# Tuning a nanobody against a DDE-type integrase

The starting design was a 120-residue nanobody modelled against a DDE-type integrase/transposase/recombinase from Bacteroidota. All structures and binding outcomes described here were computed, not measured.

Target sequence: MDIERPDSVWVSDITYVGTRTNPSYLALVTDAYSKKIVGYNVSTSLSVDGSLKALKMALNNRKQRQYPLIHHSDRGLQYCSNDYQKLLNDNDITPSRTPTKIQ

Starting nanobody: QVQLQESGGGLVQAGGSLRLSCAASGSTYNILIMGWYRQAPGKQRELVAHSNIEGNTQYADSVKGRFTISRDNAKNTVYLQMNSLKPEDTAVYYCNAFQRINRNYAEDYWGQGTQVTVSS

Predicted complex (target, then binder):
């Protein structure tokens, strides 16, 4: 499927920052067409709250709601959580998730 | 490597204003987030504000409405406009940047810090 415009596919991931003894976690929501980060959060934990904050920022930045929006991620605990899925559903965003490992 | 150079700190009376600047130099590709943290004596370093390259921002609750972060991407420079300063804003303010190295990892960089002192 060709991605032809912004706000058609968002990709979420978590990027690790720093050291194992003093880590930070960067939750990102990236627009697959523009490659721009439309939502982010930096926290000291991997809790779902960080991923939720990043998604909420992306929702506040959403320019249009006329076209379908797919949210893609791995199957991390954050993205499979009830709170995260509810936020996607409440905003008419279709989740897409890959297996934890690539074949 | 990324080097961060802060400026704009100083002494100001309560109710006053200061503007901090931080310029990034070196290998500045993929600097996703720039911002400010602060640390008062005897306290842990805390977020003040940060901004991504797209202009999306986050603020600590204690500074919302008084501080404004802005970013000049052409100069790789971030600014913190601090208005209505209070004695509790007294701290060393550190510039911070997150550079994405690959999809799984980012490096953080820190400036040397600039002292902000707000007298009553």
């Amino acid at each position: 499927m060709d991605i032809e415009r912004p706000d058609s596919v968002w990709v979420s991931d978590i990027t690790y920052v720093g050291t194992r003894t003093n880590p930070s976690y960067l939750a990102l929501v990236t627009d697959a067409y523009s490659k721009k980060i439309v939502g982010y959060n930096v926290s000291t934990s991997l809790s779902v709250d960080g991923s939720l904050k990043a998604l909420k920022m992306a929702l506040n930045n959403r320019k249009q709601r006329q076209y379908p929006l797919i949210h893609h991620s791995d199957r991390g605990l954050q993205y499979c959580s009830n709170d995260y899925q509810k936020l996607l559903n409440d905003n008419d965003i279709t989740p897409s998730r890959t297996p934890t490992k690539i074949q | 490597q990324v080097q961060l150079q802060e400026s704009g700190g100083g002494l100001v009376q309560a109710g006053g204003s200061l503007r901090l600047s931080c310029a990034a130099s070196g290998s500045t590709y993929n600097i996703l987030i720039m911002g400010w943290y602060r640390q008062a004596p005897g306290k842990q370093r805390e977020l003040v504000a940060h901004s991504n390259i797209e202009g999306n921002t986050q603020y600590a609750d204690s500074v919302k409405g008084r501080f404004t972060i802005s970013r000049d991407n052409a100069k790789n420079t971030v600014y913190l406009q601090m208005n209505s300063l209070k004695p509790e804003d007294t701290a060393v303010y550190y510039c911070n940047a997150f550079q994405r190295i690959n999809r799984n990892y980012a490096e953080d960089y820190w400036g040397q810090g600039t002292q902000v002192t707000v007298s009553s």

Residues are numbered sequentially along each chain, not by an antibody scheme.

The nanobody sat across two stretches of the target. In CDR1, L32 rested on target I37, and I33 on target L26 and Y40. CDR2 also gathered around Y40, through H50, N52 and N56. In CDR3, N104 and A106 paired backbone to backbone with target Y16, while F98 and D108 leaned on target V17.

## Round 1: E54→Y/Y105→I

The binder's E54 lay against target K36, and its Y105 against target Y16. Replacing both reduced predicted binding. No reliable pose emerged. Losing either an acid beside the lysine or an aromatic contact could have been responsible.

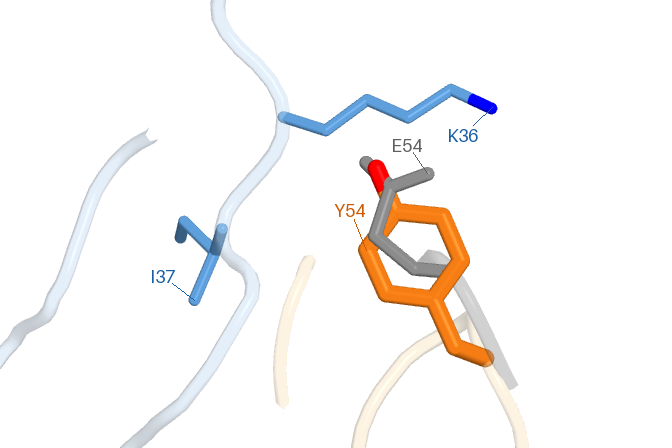
E54→Y, with the old side chain in gray, the new one in orange, and target K36 and I37 in blue. Dashes in these pictures mark polar contacts in a single prediction; some don't hold up in repeat predictions, and the text doesn't count them.

## Round 2: S51→A

S51 in CDR2 only grazed target Y40. With alanine there, predicted binding was reduced, and the nanobody could not be placed with confidence. So faint a contact does not explain the loss, though the hydroxyl may have helped shape the loop.

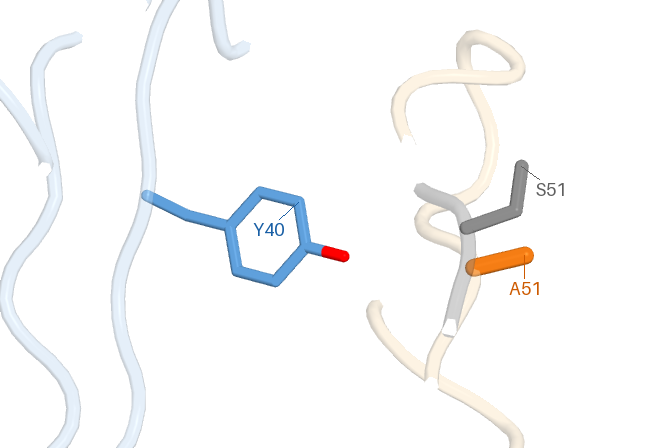
S51→A beside target Y40.

## Round 3: N102→R

N102 in CDR3 had no lasting contact with the target. Arginine improved predicted binding, and this variant became the running best.

R102 found no steady partner either. Elsewhere, binder R100 lost its salt bridge to target D13, binder R103 its hydrogen bond to target T15, and binder Y105 its packing on target Y16. The contacts do not account for the gain.

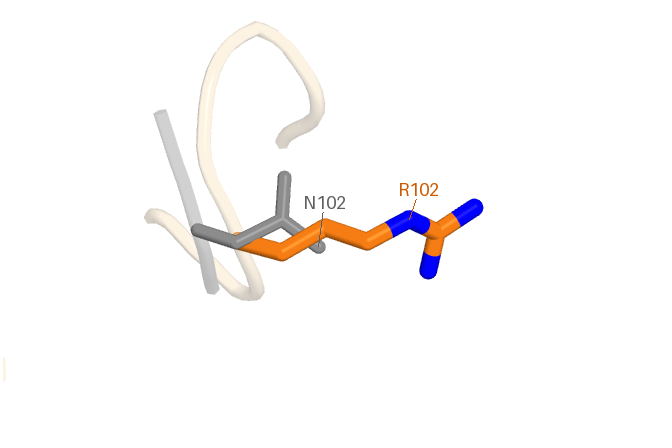
N102→R, with no target residue near enough to draw.

## Round 4: E54→K

E54 still rested against target K36. Reversing its charge sharply reduced predicted binding and left no dependable pose. Repulsion between the two lysines is the likely cause.

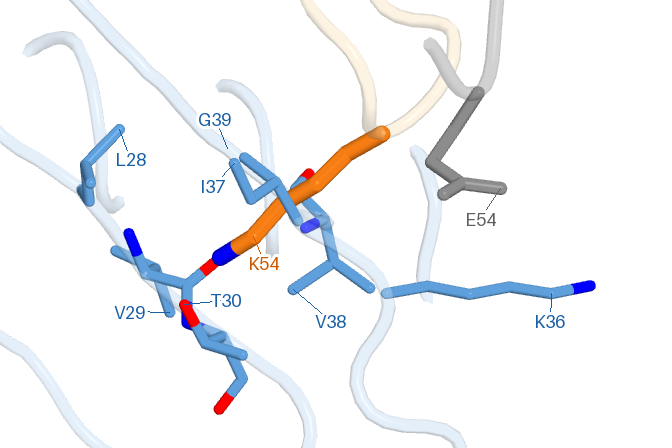
E54→K laid onto the earlier design's pose, near target residues including K36, I37 and V38.

## Round 5: N56→G/N104→Q

The binder's N56 hydrogen-bonded with target I37, Y40 and N61 and touched M57, while its N104 paired with the backbone of target Y16. Predicted binding was greatly reduced, with no convincing pose. Glycine removes a well-connected side chain and glutamine pushes an amide farther out, so either might have unsettled the interface.

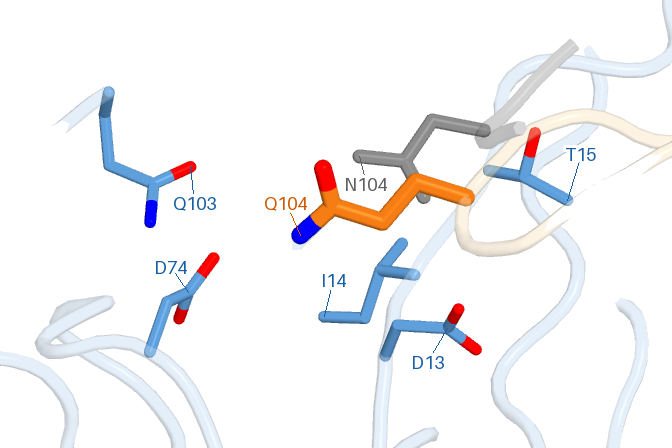
N104→Q among target D13, I14, T15, D74 and Q103.

## Round 6: A106→I

A106 in CDR3 shared a backbone hydrogen bond with target Y16. Isoleucine reduced predicted binding, and the model gave no firm placement. Backbone pairing needs a close approach, which a bulky, branched side chain may have obstructed.

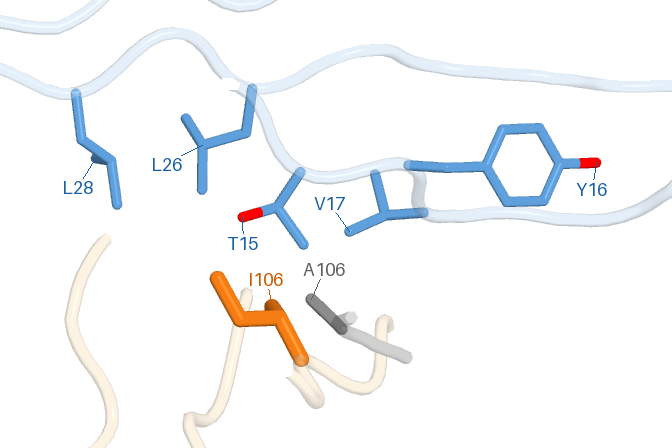
A106→I with target T15, Y16, V17, L26 and L28.

## Round 7: R100→Y/Y105→L

In the running best, R100 just brushed target L28, and Y105 lay on target G18. A large reduction in predicted binding followed the double mutation. Without a trustworthy pose, the cause stayed open. As in round 1, removing the Y105 ring may have mattered, but it was not tested alone.

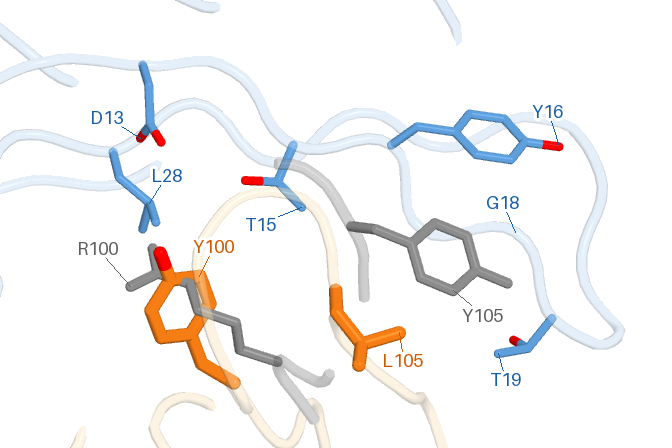
R100→Y/Y105→L near target residues including D13, Y16, G18 and L28.

## Round 8: F98→I

F98 in CDR3 covered target V17 and V42. Predicted binding improved with isoleucine, which joined R102 in the running best.

I98 touched the same two valines. Since the partners did not change, a compact aliphatic side chain probably fitted this hydrophobic patch better than a broad, flat ring.

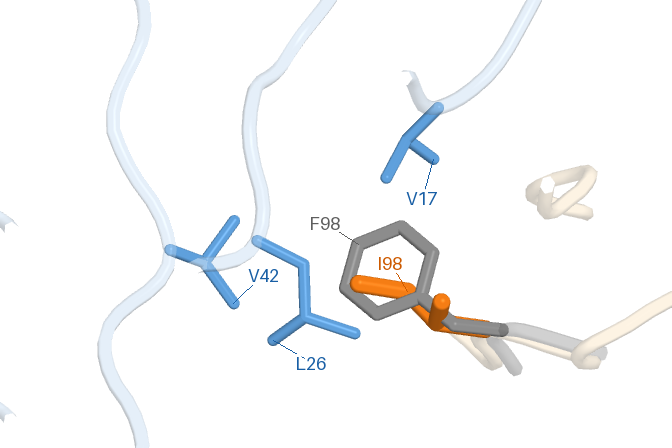
F98→I with target V17, L26 and V42.

## Round 9: L32→F/A106→I

The binder's L32 sat on target I37. Its A106 now paired with the backbones of target Y16 and G18 and touched V17. Enlarging both residues strongly reduced predicted binding, and no reliable pose remained. Crowding at 106 would fit round 6, while the steeper drop could reflect F32 or the changed background.

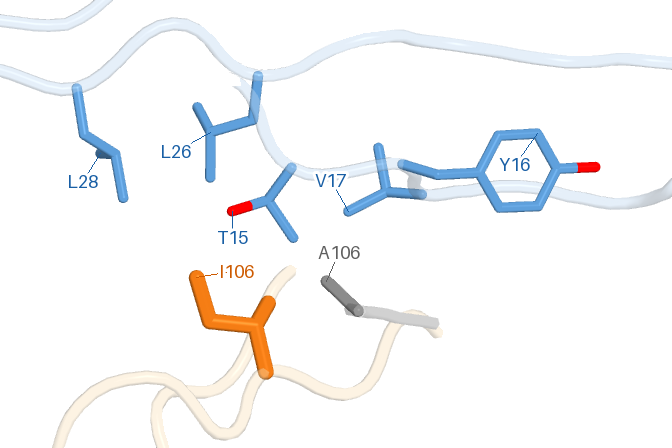
A106→I near target T15, Y16, V17, L26 and L28.

## Round 10: E54→D/E107→K

The binder's E54 contacted target K36 and I37, whereas its E107 only skimmed target V17 and G18. Predicted binding was essentially unchanged, so neither mutation was kept.

D54 stayed against K36 and hydrogen-bonded to the I37 backbone, and K107 remained peripheral. Keeping the acid at 54 and reversing a charge only at the margin may explain the tolerance.

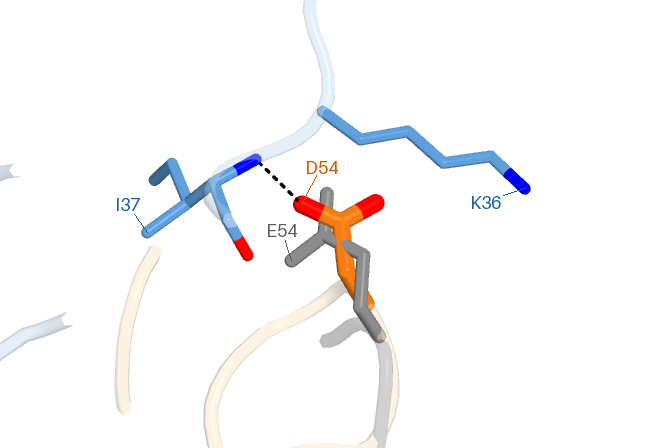
E54→D beside target K36 and I37.

## Round 11: R100→D

The binder's R100 made only glancing contact with target L28 and I37. Swapping it for aspartate reduced predicted binding.

D100 had no steady partner. In CDR2, H50 gained contact with target V42 but lost a hydrogen bond to target Y40, and N56 lost its bond to the target's I37 backbone. These distant changes suggest that the charge reversal shifted how the nanobody sat.

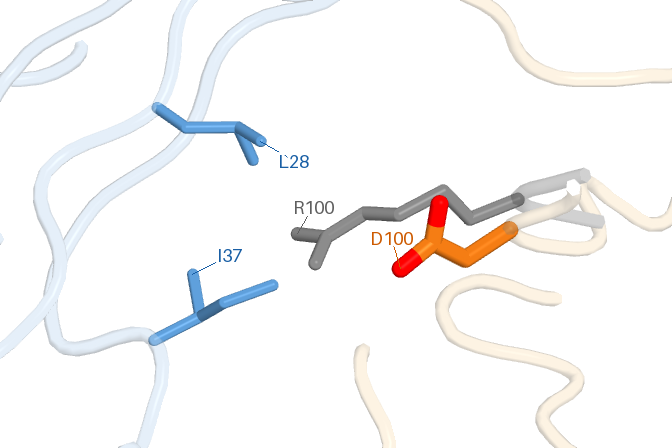
R100→D with target L28 and I37.

## Round 12: E54→D

This time the binder's E54, lying against target K36 and I37, was shortened on its own. That left predicted binding about unchanged, and the running best kept its glutamate. D54 again touched K36 and traded packing on I37 for a hydrogen bond to its backbone, apparently an even exchange.

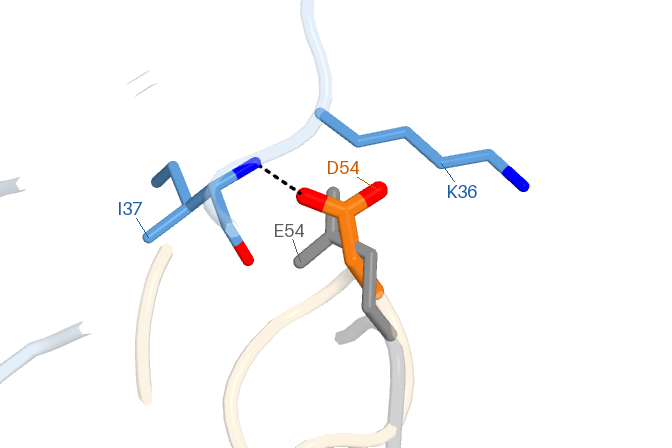
E54→D next to target K36 and I37.

## Round 13: D108→G

D108 in CDR3 pressed against target V17. With glycine in its place, predicted binding was severely reduced and the pose became uncertain. The mutation probably removed that packing, and it may also have loosened the loop that pairs with the target's backbone.

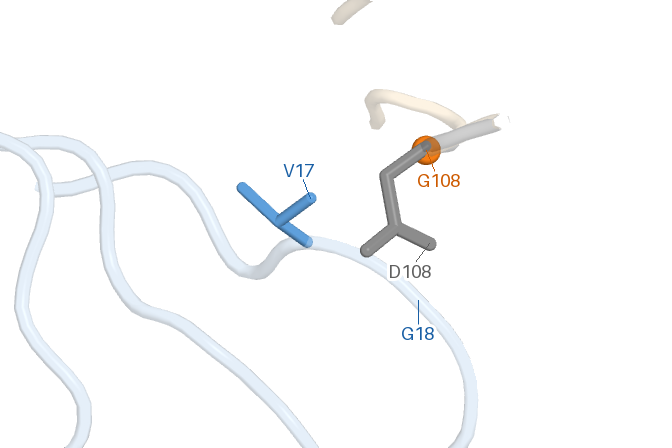
D108→G laid onto the earlier design's pose, with target V17 and G18.

## Round 14: L32→F/N104→H

The binder's L32 touched target I37, and its N104 paired with the backbone of target Y16. Together, the mutations reduced predicted binding.

F32 reached target L26 as well as I37. H104 kept the Y16 pairing, touched target D13 and hydrogen-bonded to the backbone of target I14. These added contacts do not explain the loss, and neither ring can be blamed individually.

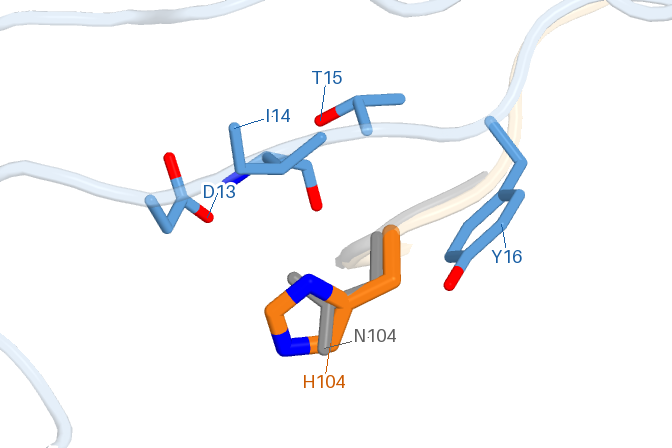
N104→H with target D13, I14, T15 and Y16.

## Round 15: N52→S/E54→D

In CDR2, N52 lay on target Y40, and E54 on target K36 and I37. Shortening both greatly improved predicted binding, and the pair entered the running best.

S52 nestled against I37 and Y40, while D54 touched K36 and I37 and bonded to the I37 backbone. Binder N56 settled onto Y40, giving up hydrogen bonds to target I37 and N61. Because D54 alone had been neutral, the gain points to S52, possibly in cooperation with D54. The smaller serine may have let the loop fit more snugly.

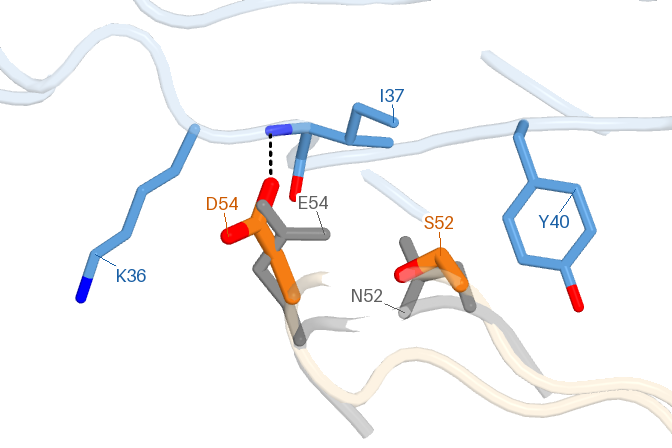
N52→S/E54→D with target K36, I37 and Y40.

## Round 16: H50→M

The binder's H50 lay against target Y40 and hydrogen-bonded with it. Predicted binding was reduced by the change to methionine.

M50 kept the packing and a backbone hydrogen bond and reached target V42, but lost histidine's other bond to Y40. Binder N56 regained hydrogen bonds to target I37, Y40 and N61. However, binder I33 left target L26, and S52 and D54 no longer packed against I37. Histidine's polar ring may have held these loops in a better position.

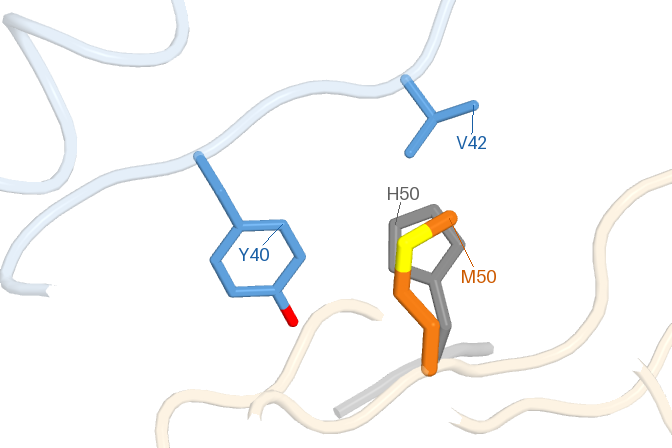
H50→M with target Y40 and V42.

## Round 17: N104→G

N104 in CDR3 hydrogen-bonded to the backbone of target I14 and paired with that of Y16. Predicted binding came out roughly unchanged, and asparagine stayed. G104 lost the I14 bond but kept the Y16 pairing, suggesting that the main chain did most of the work here.

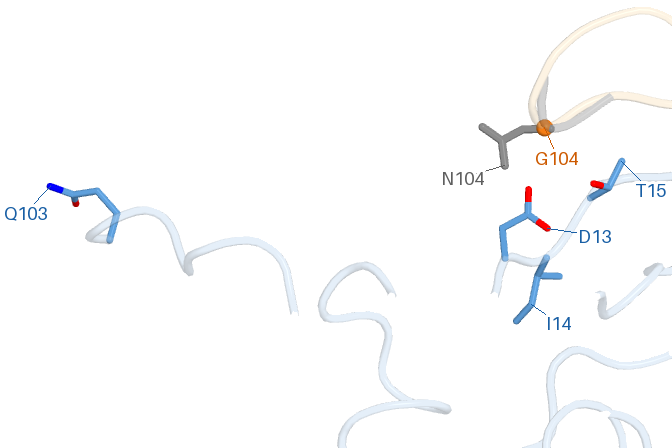
N104→G with target D13, I14, T15 and Q103.

## The final design

The best design came from round 15 and carried N52→S/E54→D/F98→I/N102→R. Its predicted binding was greatly improved over the start, and its interface was modelled with confidence.

Final nanobody: QVQLQESGGGLVQAGGSLRLSCAASGSTYNILIMGWYRQAPGKQRELVAHSSIDGNTQYADSVKGRFTISRDNAKNTVYLQMNSLKPEDTAVYYCNAIQRIRRNYAEDYWGQGTQVTVSS

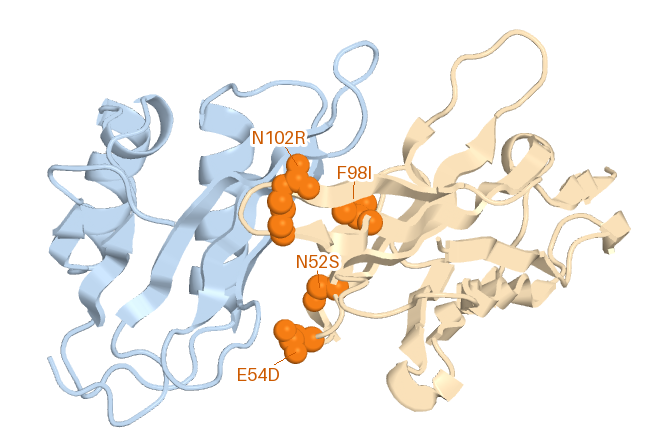
The final complex, with the target in pale blue, the binder in pale orange and the changed side chains as orange spheres.

## What this target wants

The predictions favor a binder that covers target I37 and Y40 while pairing with the backbone at target Y16 and G18. On the first surface, they favor aliphatic L32 and I33, a hydrogen-bonding histidine at 50, a small serine at 52 and an acid at 54 beside target K36. Binder N56 and Q58 extend this contact to target M57.

In CDR3, they favor isoleucine at 98 over target V17 and V42, a small alanine at 106, and D108 against V17. Position 104 appears to work mainly through its backbone, and Y105 rests on target Y16. Arginine was preferred at 100 and 102, although neither was a firm contact.

The mutations to avoid, by these predictions, are lysine at 54, methionine at 50, alanine at 51, aspartate at 100, isoleucine at 106 and glycine at 108. Enlarging 32 or 104, placing tyrosine at 54 or 100, stripping 56 and replacing Y105 also fared poorly, but these were tried only in pairs, so those warnings are less certain.